Engineer: The target is D-ribose pyranase: MLKGGILNAQLAHVLADLGHKDTLVVSDAGLPVPDGVEKVDLAWKPNEPKYLDVLKEILSSIVVEKAILAKELKTVSPDMHQKILEVLPKDIPIEYVDHVDLKEKSKSSRAIVRTGEFTPYPSVILVCACAY

The starting design is an 89-residue minibinder: GEYRFFSTEVERDGYSLKAYILYLEEPTGDPNIVELNAEITVYIKDKNGNEYTLYFEDTLEVDKEYESIKDVLIDSMYDAVDAYIAELQ

Backbone model:
């Protein structure tokens, strides 16, 4: 049994499989998962697990060189936007795109990790870097 | 352009400040001078334990030959905090 960290076997496998420039999406409950993209569905109840709890745990496990967020996040969910900034790695570039474009970019991601989060527009595309 | 993000914590004039600074750097036509569009959030705690949150936006020009981007943004934060605290009194 793992001592701590990520116990979900599907999520742990996805994170271990990420290479340089692979992308991973961490999403709210409502983000559609495109055909051909692996869905890691953690959502079991409304707002459980919370988006920020999942994001923090993932960020503690992988190296991220860039984040992509929806423009709508800044205006519709400003408190969530601020909390996301507080947990993202410092000094990485952050790109803002329309949510429609974020959904299009998600088609090429390694996986989408679906949380139970009901706050609108929090989905982030994490661009992976090398640890070395 | 792409945004950058950093945070800083400082004690100032009896206040504890925790600032989160998101900014976009844009060219101006002079290769040494950039325009910054900043979005700044500051969590302020006074010596009595009262907590305040200040959010503001600022547009600044920085001559990178003579100035640090982070220092200029931190100075903008100090000016905004000082003005905000003065209005509370």
């Amino acid at each position: 049994m793992l001592k701590g960290g990520i116990l979900n076997a599907q999520l742990a496998h996805v994170l271990a499989d990420l290479g340089h420039k692979d992308t991973l999406v961490v999403s709210d409950a409502g983000l559609p998962v495109p055909d051909g993209v692996e869905k890691v569905d953690l959502a079991w109840k409304p707002n459980e697990p919370k988006y920020l709890d999942v994001l923090k745990e993932i960020l503690s496990s992988i190296v991220v060189e860039k984040a992509i967020l929806a423009k709508e996040l800044k205006t519709v969910s400003p408190d969530m936007h601020q909390k996301i900034l507080e947990v993202l790695p410092k000094d990485i570039p952050i790109e803002y795109v329309d949510h429609v474009d974020l959904k299009e970019k998600s088609k090429s991601s390694r996986a989408i990790v679906r949380t139970g989060e009901f706050t609108p527009y929090p989905s982030v595309i994490l661009v992976c870097a090398c640890a070395y | 352009g792409e945004y950058r993000f950093f945070s800083t914590e400082v004690e100032r004039d009896g206040y504890s400040l925790k600032a989160y600074i998101l900014y976009l750097e844009e060219p101006t036509g002079d290769p040494n001078i950039v325009e910054l569009n900043a979005e700044i959030t500051v969590y302020i705690k006074d010596k009595n334990g009262n907590e305040y949150t200040l959010y503001f936006e600022d547009t600044l020009e920085v001559d990178k030959e003579y100035e640090s981007i982070k220092d200029v943004l931190i100075d903008s934060m100090y000016d905004a905090v000082d003005a905000y605290i003065a209005e509370l009194q």

Where do they meet?

Analyst: The site spans the target's Ile94–Tyr96 strand, its Lys90–Pro93 loop and nearby helical residues, including Gln82, Leu85 and Glu86. The binder's first strand pairs with it, Tyr3 and Phe5 making backbone hydrogen bonds to target Ile94 and Asp91. All structures and binding outcomes here are computed, not measured.

Engineer: What does E2L do in that first strand?

Analyst: It is predicted to be neutral, so the starting design remains the current lead. Leucine packs against target Glu95 and removes a like-charge pairing there, but gives up a salt bridge to target Lys66. These effects may cancel.

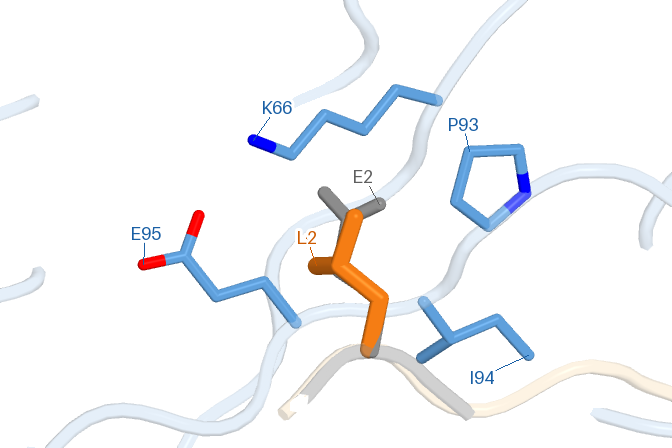
E2L beside target Lys66, Pro93, Ile94 and Glu95, with the old side chain gray, the new one orange and target residues blue. Only one of the repeated predictions is pictured each time, with dashes for its possible hydrogen bonds; the text counts only contacts that most of the models share.

Engineer: And T8I, further along?

Analyst: Expected affinity hardly changes, and the replacement is dropped. Neither side chain makes lasting contact with the target.

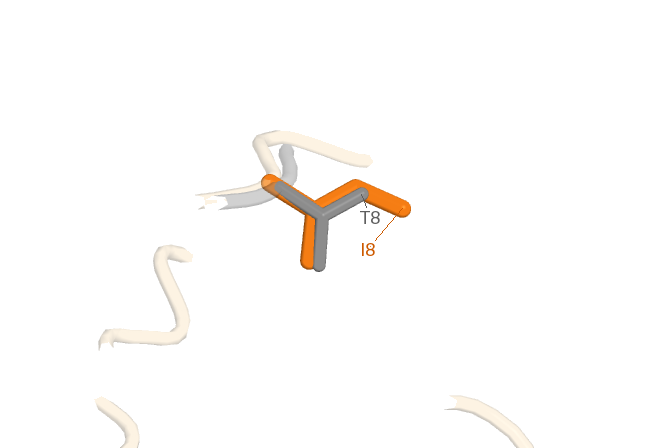
T8I, with no target residue near enough to draw.

Engineer: What about its neighbour, S7H?

Analyst: This mutant outperforms in silico and becomes the current lead. Serine only grazes target Lys90, whereas the larger histidine rests against target Glu86. Binder Tyr20 also gains a hydrogen bond to Glu86, perhaps helping offset the loss of Phe5's backbone bond.

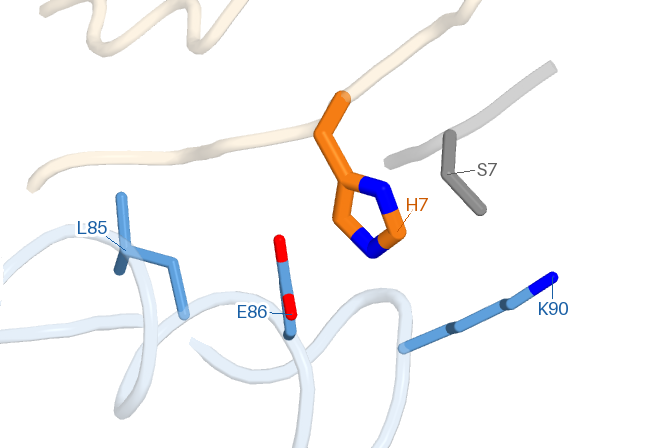
S7H with target Leu85, Glu86 and Lys90.

Engineer: How about R4W with Y43W, in the third strand?

Analyst: The pair is predicted to be strongly deleterious, with no reliable binding arrangement. In the current lead, Arg4 lies against target Pro93, while Tyr43 hydrogen-bonds to target Asp79 and touches Gln82. Either bulky tryptophan might disrupt that fit.

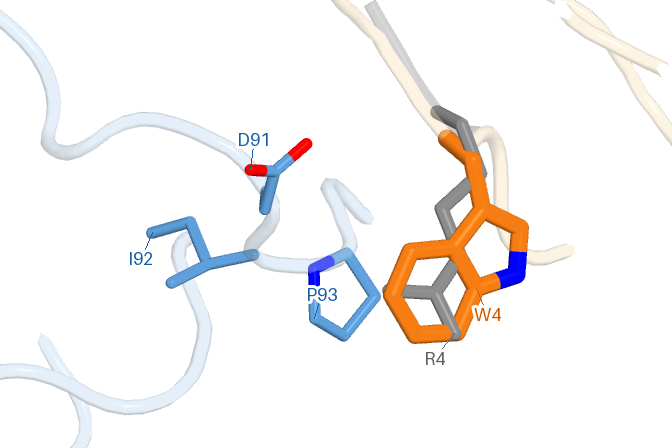
R4W with target Asp91, Ile92 and Pro93.

Engineer: And R4A, F6V and E9I, all in the first strand?

Analyst: That gives a better predicted binder, and all three carry forward. The binder shifts: Ala4 takes over the backbone bond to target Ile94, and Val6, at a previously unengaged position, pairs with target Asp91 and touches Leu85. Binder Glu2 switches its salt bridge from target Lys66 to Lys74 and bonds to Tyr96's backbone. Ile9 stays clear of the target. Smaller side chains may allow this longer strand pairing, though no replacement is isolated.

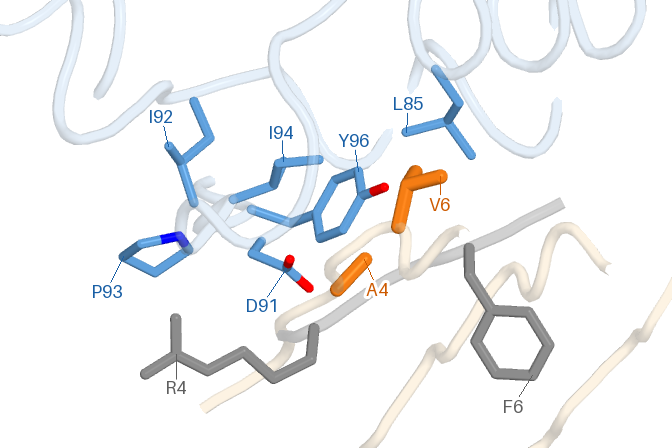
R4A and F6V with target Leu85, Asp91, Pro93, Ile94 and Tyr96.

Engineer: What happens with A4M and V6H?

Analyst: The predicted effect is negative. Both backbone bonds survive, but histidine trades valine's packing against target Leu85 for polar backbone contacts and packing around Pro89. Methionine reaches Leu85 instead. The added contacts do not readily explain the decline.

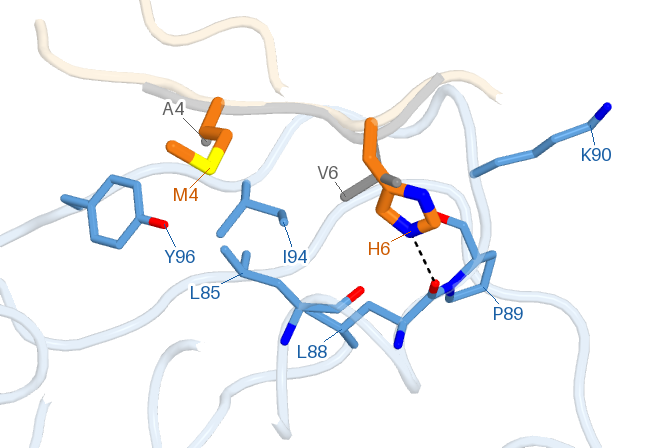
V6H and A4M with target Leu85, Leu88, Pro89, Lys90, Ile94 and Tyr96.

Engineer: And Y3K with A4W?

Analyst: This is a far poorer predicted binder, and it cannot be placed with confidence. Tyr3's ring, which lies against target Glu95, is gone, and tryptophan may crowd target Ile94 and Tyr96 where alanine fits. Either could be responsible.

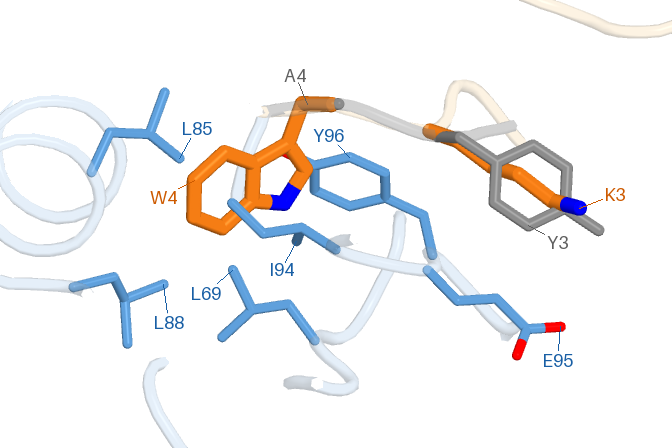
A4W and Y3K overlaid on the earlier pose, with target Leu85, Ile94, Glu95 and Tyr96.

Engineer: What about T8E with L22F, in the second strand?

Analyst: They are expected to enhance affinity, and both are kept. Leu22 only brushes target His81, while phenylalanine packs against His81 and Tyr96, plausibly suiting those aromatic neighbours. Glu8 turns a marginal contact with target Lys90 into packing and brings a complementary charge. Their separate contributions are unknown.

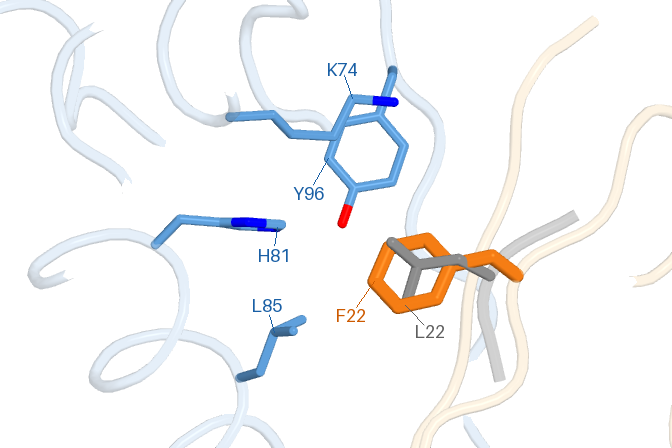
L22F with target Lys74, His81, Leu85 and Tyr96.

Engineer: What does I74R do in the binder's helix?

Analyst: Predicted binding is about level, so the current lead stands. Arginine forms a salt bridge with target Asp91, which isoleucine scarcely reaches. Such bridges can add little when water competes for both charges.

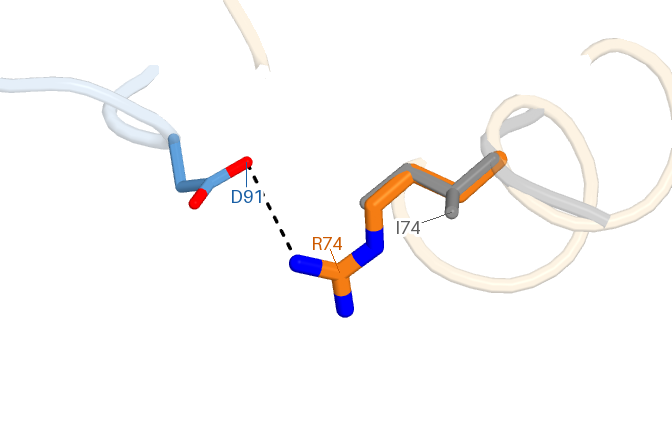
I74R with target Asp91.

Engineer: And Y3K, A4N, F5K and V6D together?

Analyst: This mutant underperforms severely in silico, with no convincing complex. The old residues run along target Glu95, Tyr96, Asp91 and Leu85. Making all four polar or charged probably sacrifices packing, and asparagine and aspartate are generally poor strand formers.

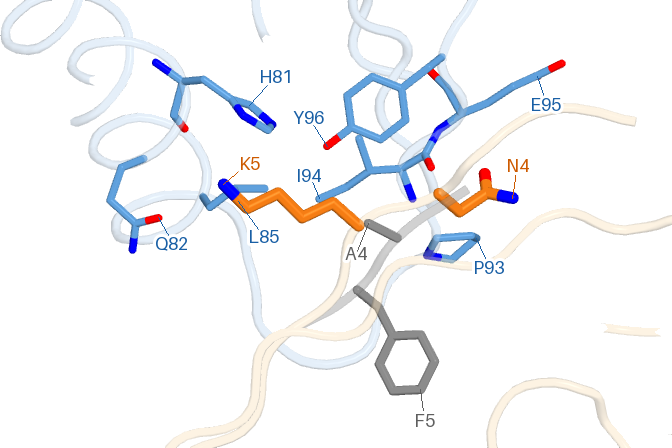
A4N and F5K overlaid on the earlier pose, with target His81, Gln82, Leu85 and Pro93–Tyr96.

Engineer: What about Y3R alone?

Analyst: It is expected to reduce affinity sharply, and the binder's placement becomes uncertain. Arginine might seem a natural partner for target Glu95, but tyrosine's flat ring against that residue apparently matters more than opposite charge. It may also steady the binder's strand.

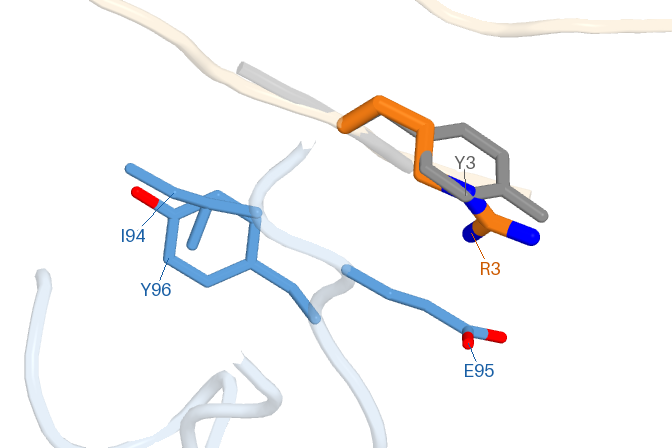
Y3R overlaid on the earlier pose, with target Ile94, Glu95 and Tyr96.

Engineer: How do L17A and K18R in the second strand fare with K70I and A86K in the helix?

Analyst: The predicted effect is positive, making this the current lead. Lys70 touches target Asp91, whereas isoleucine sits against target Ile92 and Pro93, a plausible hydrophobic match. Binder positions 17 and 86 stay off the interface, and Arg18 brings a like charge near target Lys90. Credit belongs to the set.

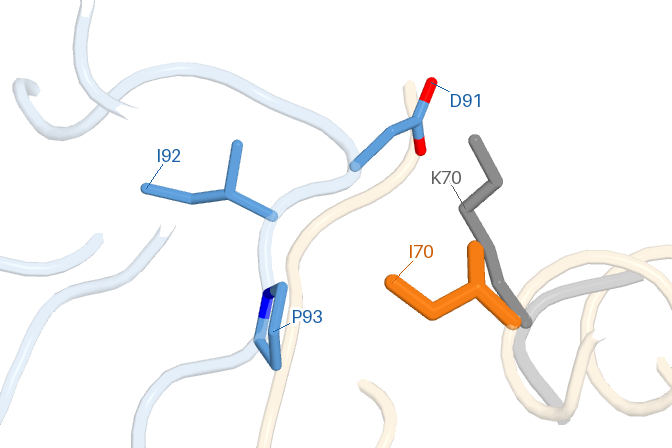
K70I with target Asp91, Ile92 and Pro93.

Engineer: And A4E with E8D?

Analyst: They are predicted to be neutral and are not kept. Glu4 adds packing with target Leu85 and a hydrogen bond to Tyr96, but binder Phe22 loses target His81 and Tyr96, possibly an even trade. Asp8 still touches target Lys90.

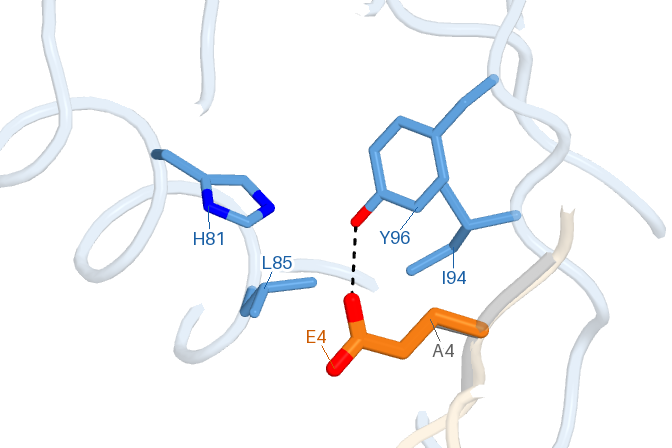
A4E with target His81, Leu85, Ile94 and Tyr96.

Engineer: What about A4T with V6F?

Analyst: The mutant is a much poorer predicted binder. Threonine keeps alanine's contacts and adds packing with target Ile94, but phenylalanine leaves target Leu85 for Pro89. Binder Glu8, Tyr20 and Phe22 each lose packing, suggesting that the added bulk unsettles the sheet's fit.

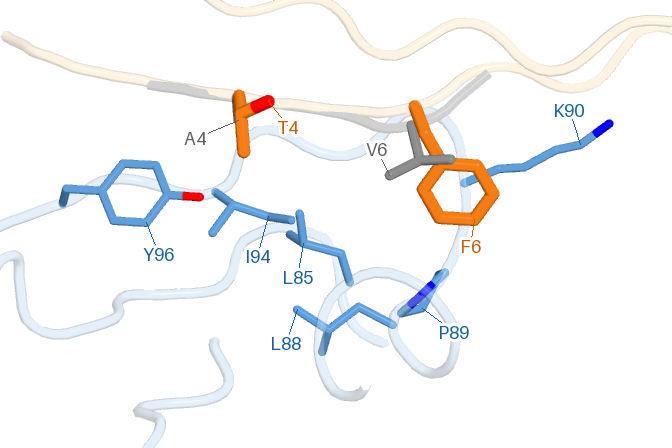
V6F and A4T with target Leu85, Leu88, Pro89, Lys90, Ile94 and Tyr96.

Engineer: And E2D, F5Q and E8D?

Analyst: That combination underperforms in silico. The shorter Asp2 keeps the salt bridge to target Lys74 but loses Lys71. Gln5 packs against target Asp91 and Ile92, which phenylalanine only skims, and Asp8 retains target Lys90. Binder Val6 also loses target Leu85, so lost packing may outweigh the gains.

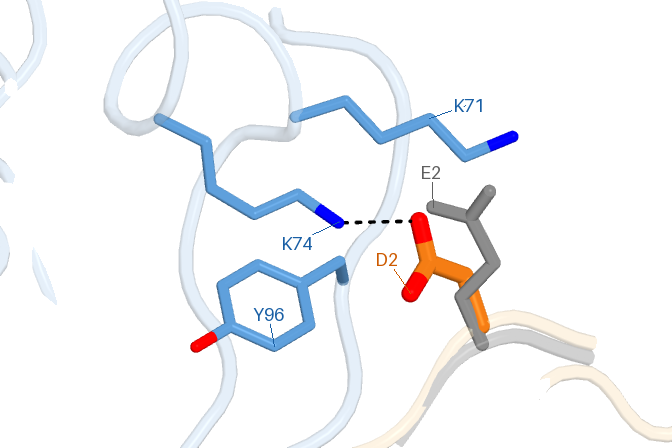
E2D with target Lys71, Lys74 and Tyr96.

Engineer: What does E8D do by itself?

Analyst: Predicted affinity is essentially unchanged, and Glu8 stays. Either acid lies against target Lys90, which points to E2D, F5Q or both in the previous decline.

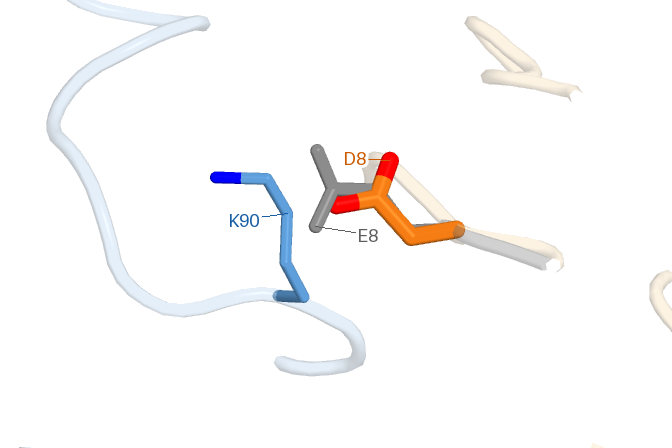
E8D with target Lys90.

Engineer: And A4I with E8D?

Analyst: It roughly ties the current lead in silico and is not adopted. Isoleucine adds packing with target Leu85 and Ile94, and Asp8 keeps target Lys90. However, binder Val6, Phe22 and Ile70 each lose packing, so a larger residue seems merely to redistribute contact.

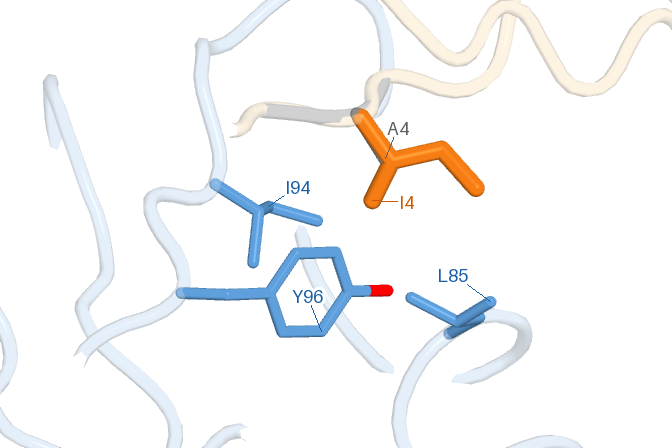
A4I with target Leu85, Ile94 and Tyr96.

Engineer: Which design is best overall?

Analyst: The one carrying R4A, F6V, S7H, T8E, E9I, L17A, K18R, L22F, K70I and A86K. It is a far better predicted binder than the start, with a confidently modelled interface: GEYAFVHEIVERDGYSARAYIFYLEEPTGDPNIVELNAEITVYIKDKNGNEYTLYFEDTLEVDKEYESIIDVLIDSMYDAVDAYIKELQ

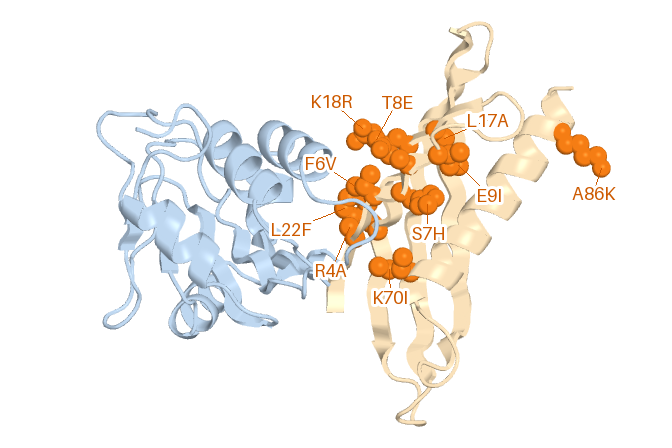
The final complex, with the target pale blue, the binder pale orange and side chains that differ from the start as orange spheres.

Engineer: What does this target want from a binder?

Analyst: The predictions favor a strand whose positions 2, 4 and 6 pair with the backbones of target Tyr96, Ile94 and Asp91. Glutamate at 2 reaches target Lys71 and Lys74, and tyrosine at 3 covers target Glu95. Alanine suffices at 4, though glutamate and isoleucine are tolerated, and compact valine at 6 meets target Leu85. Histidine at 7 hydrogen-bonds to target Asp91, while either acid at 8 suits target Lys90.

Around that strand, they favor binder Tyr20 against target Gln82 and Leu85, an aromatic ring at 22 against target His81, Leu85 and Tyr96, and a hydrophobic residue at 70 over target Ile92 and Pro93.

They disfavor arginine at 3. On evidence from combined replacements only, they also disfavor lysine there, tryptophan at 4, rings at 6 in this pose, and a wholly polar stretch from 3 to 6. New contacts that displace existing packing are not reliably predicted to help.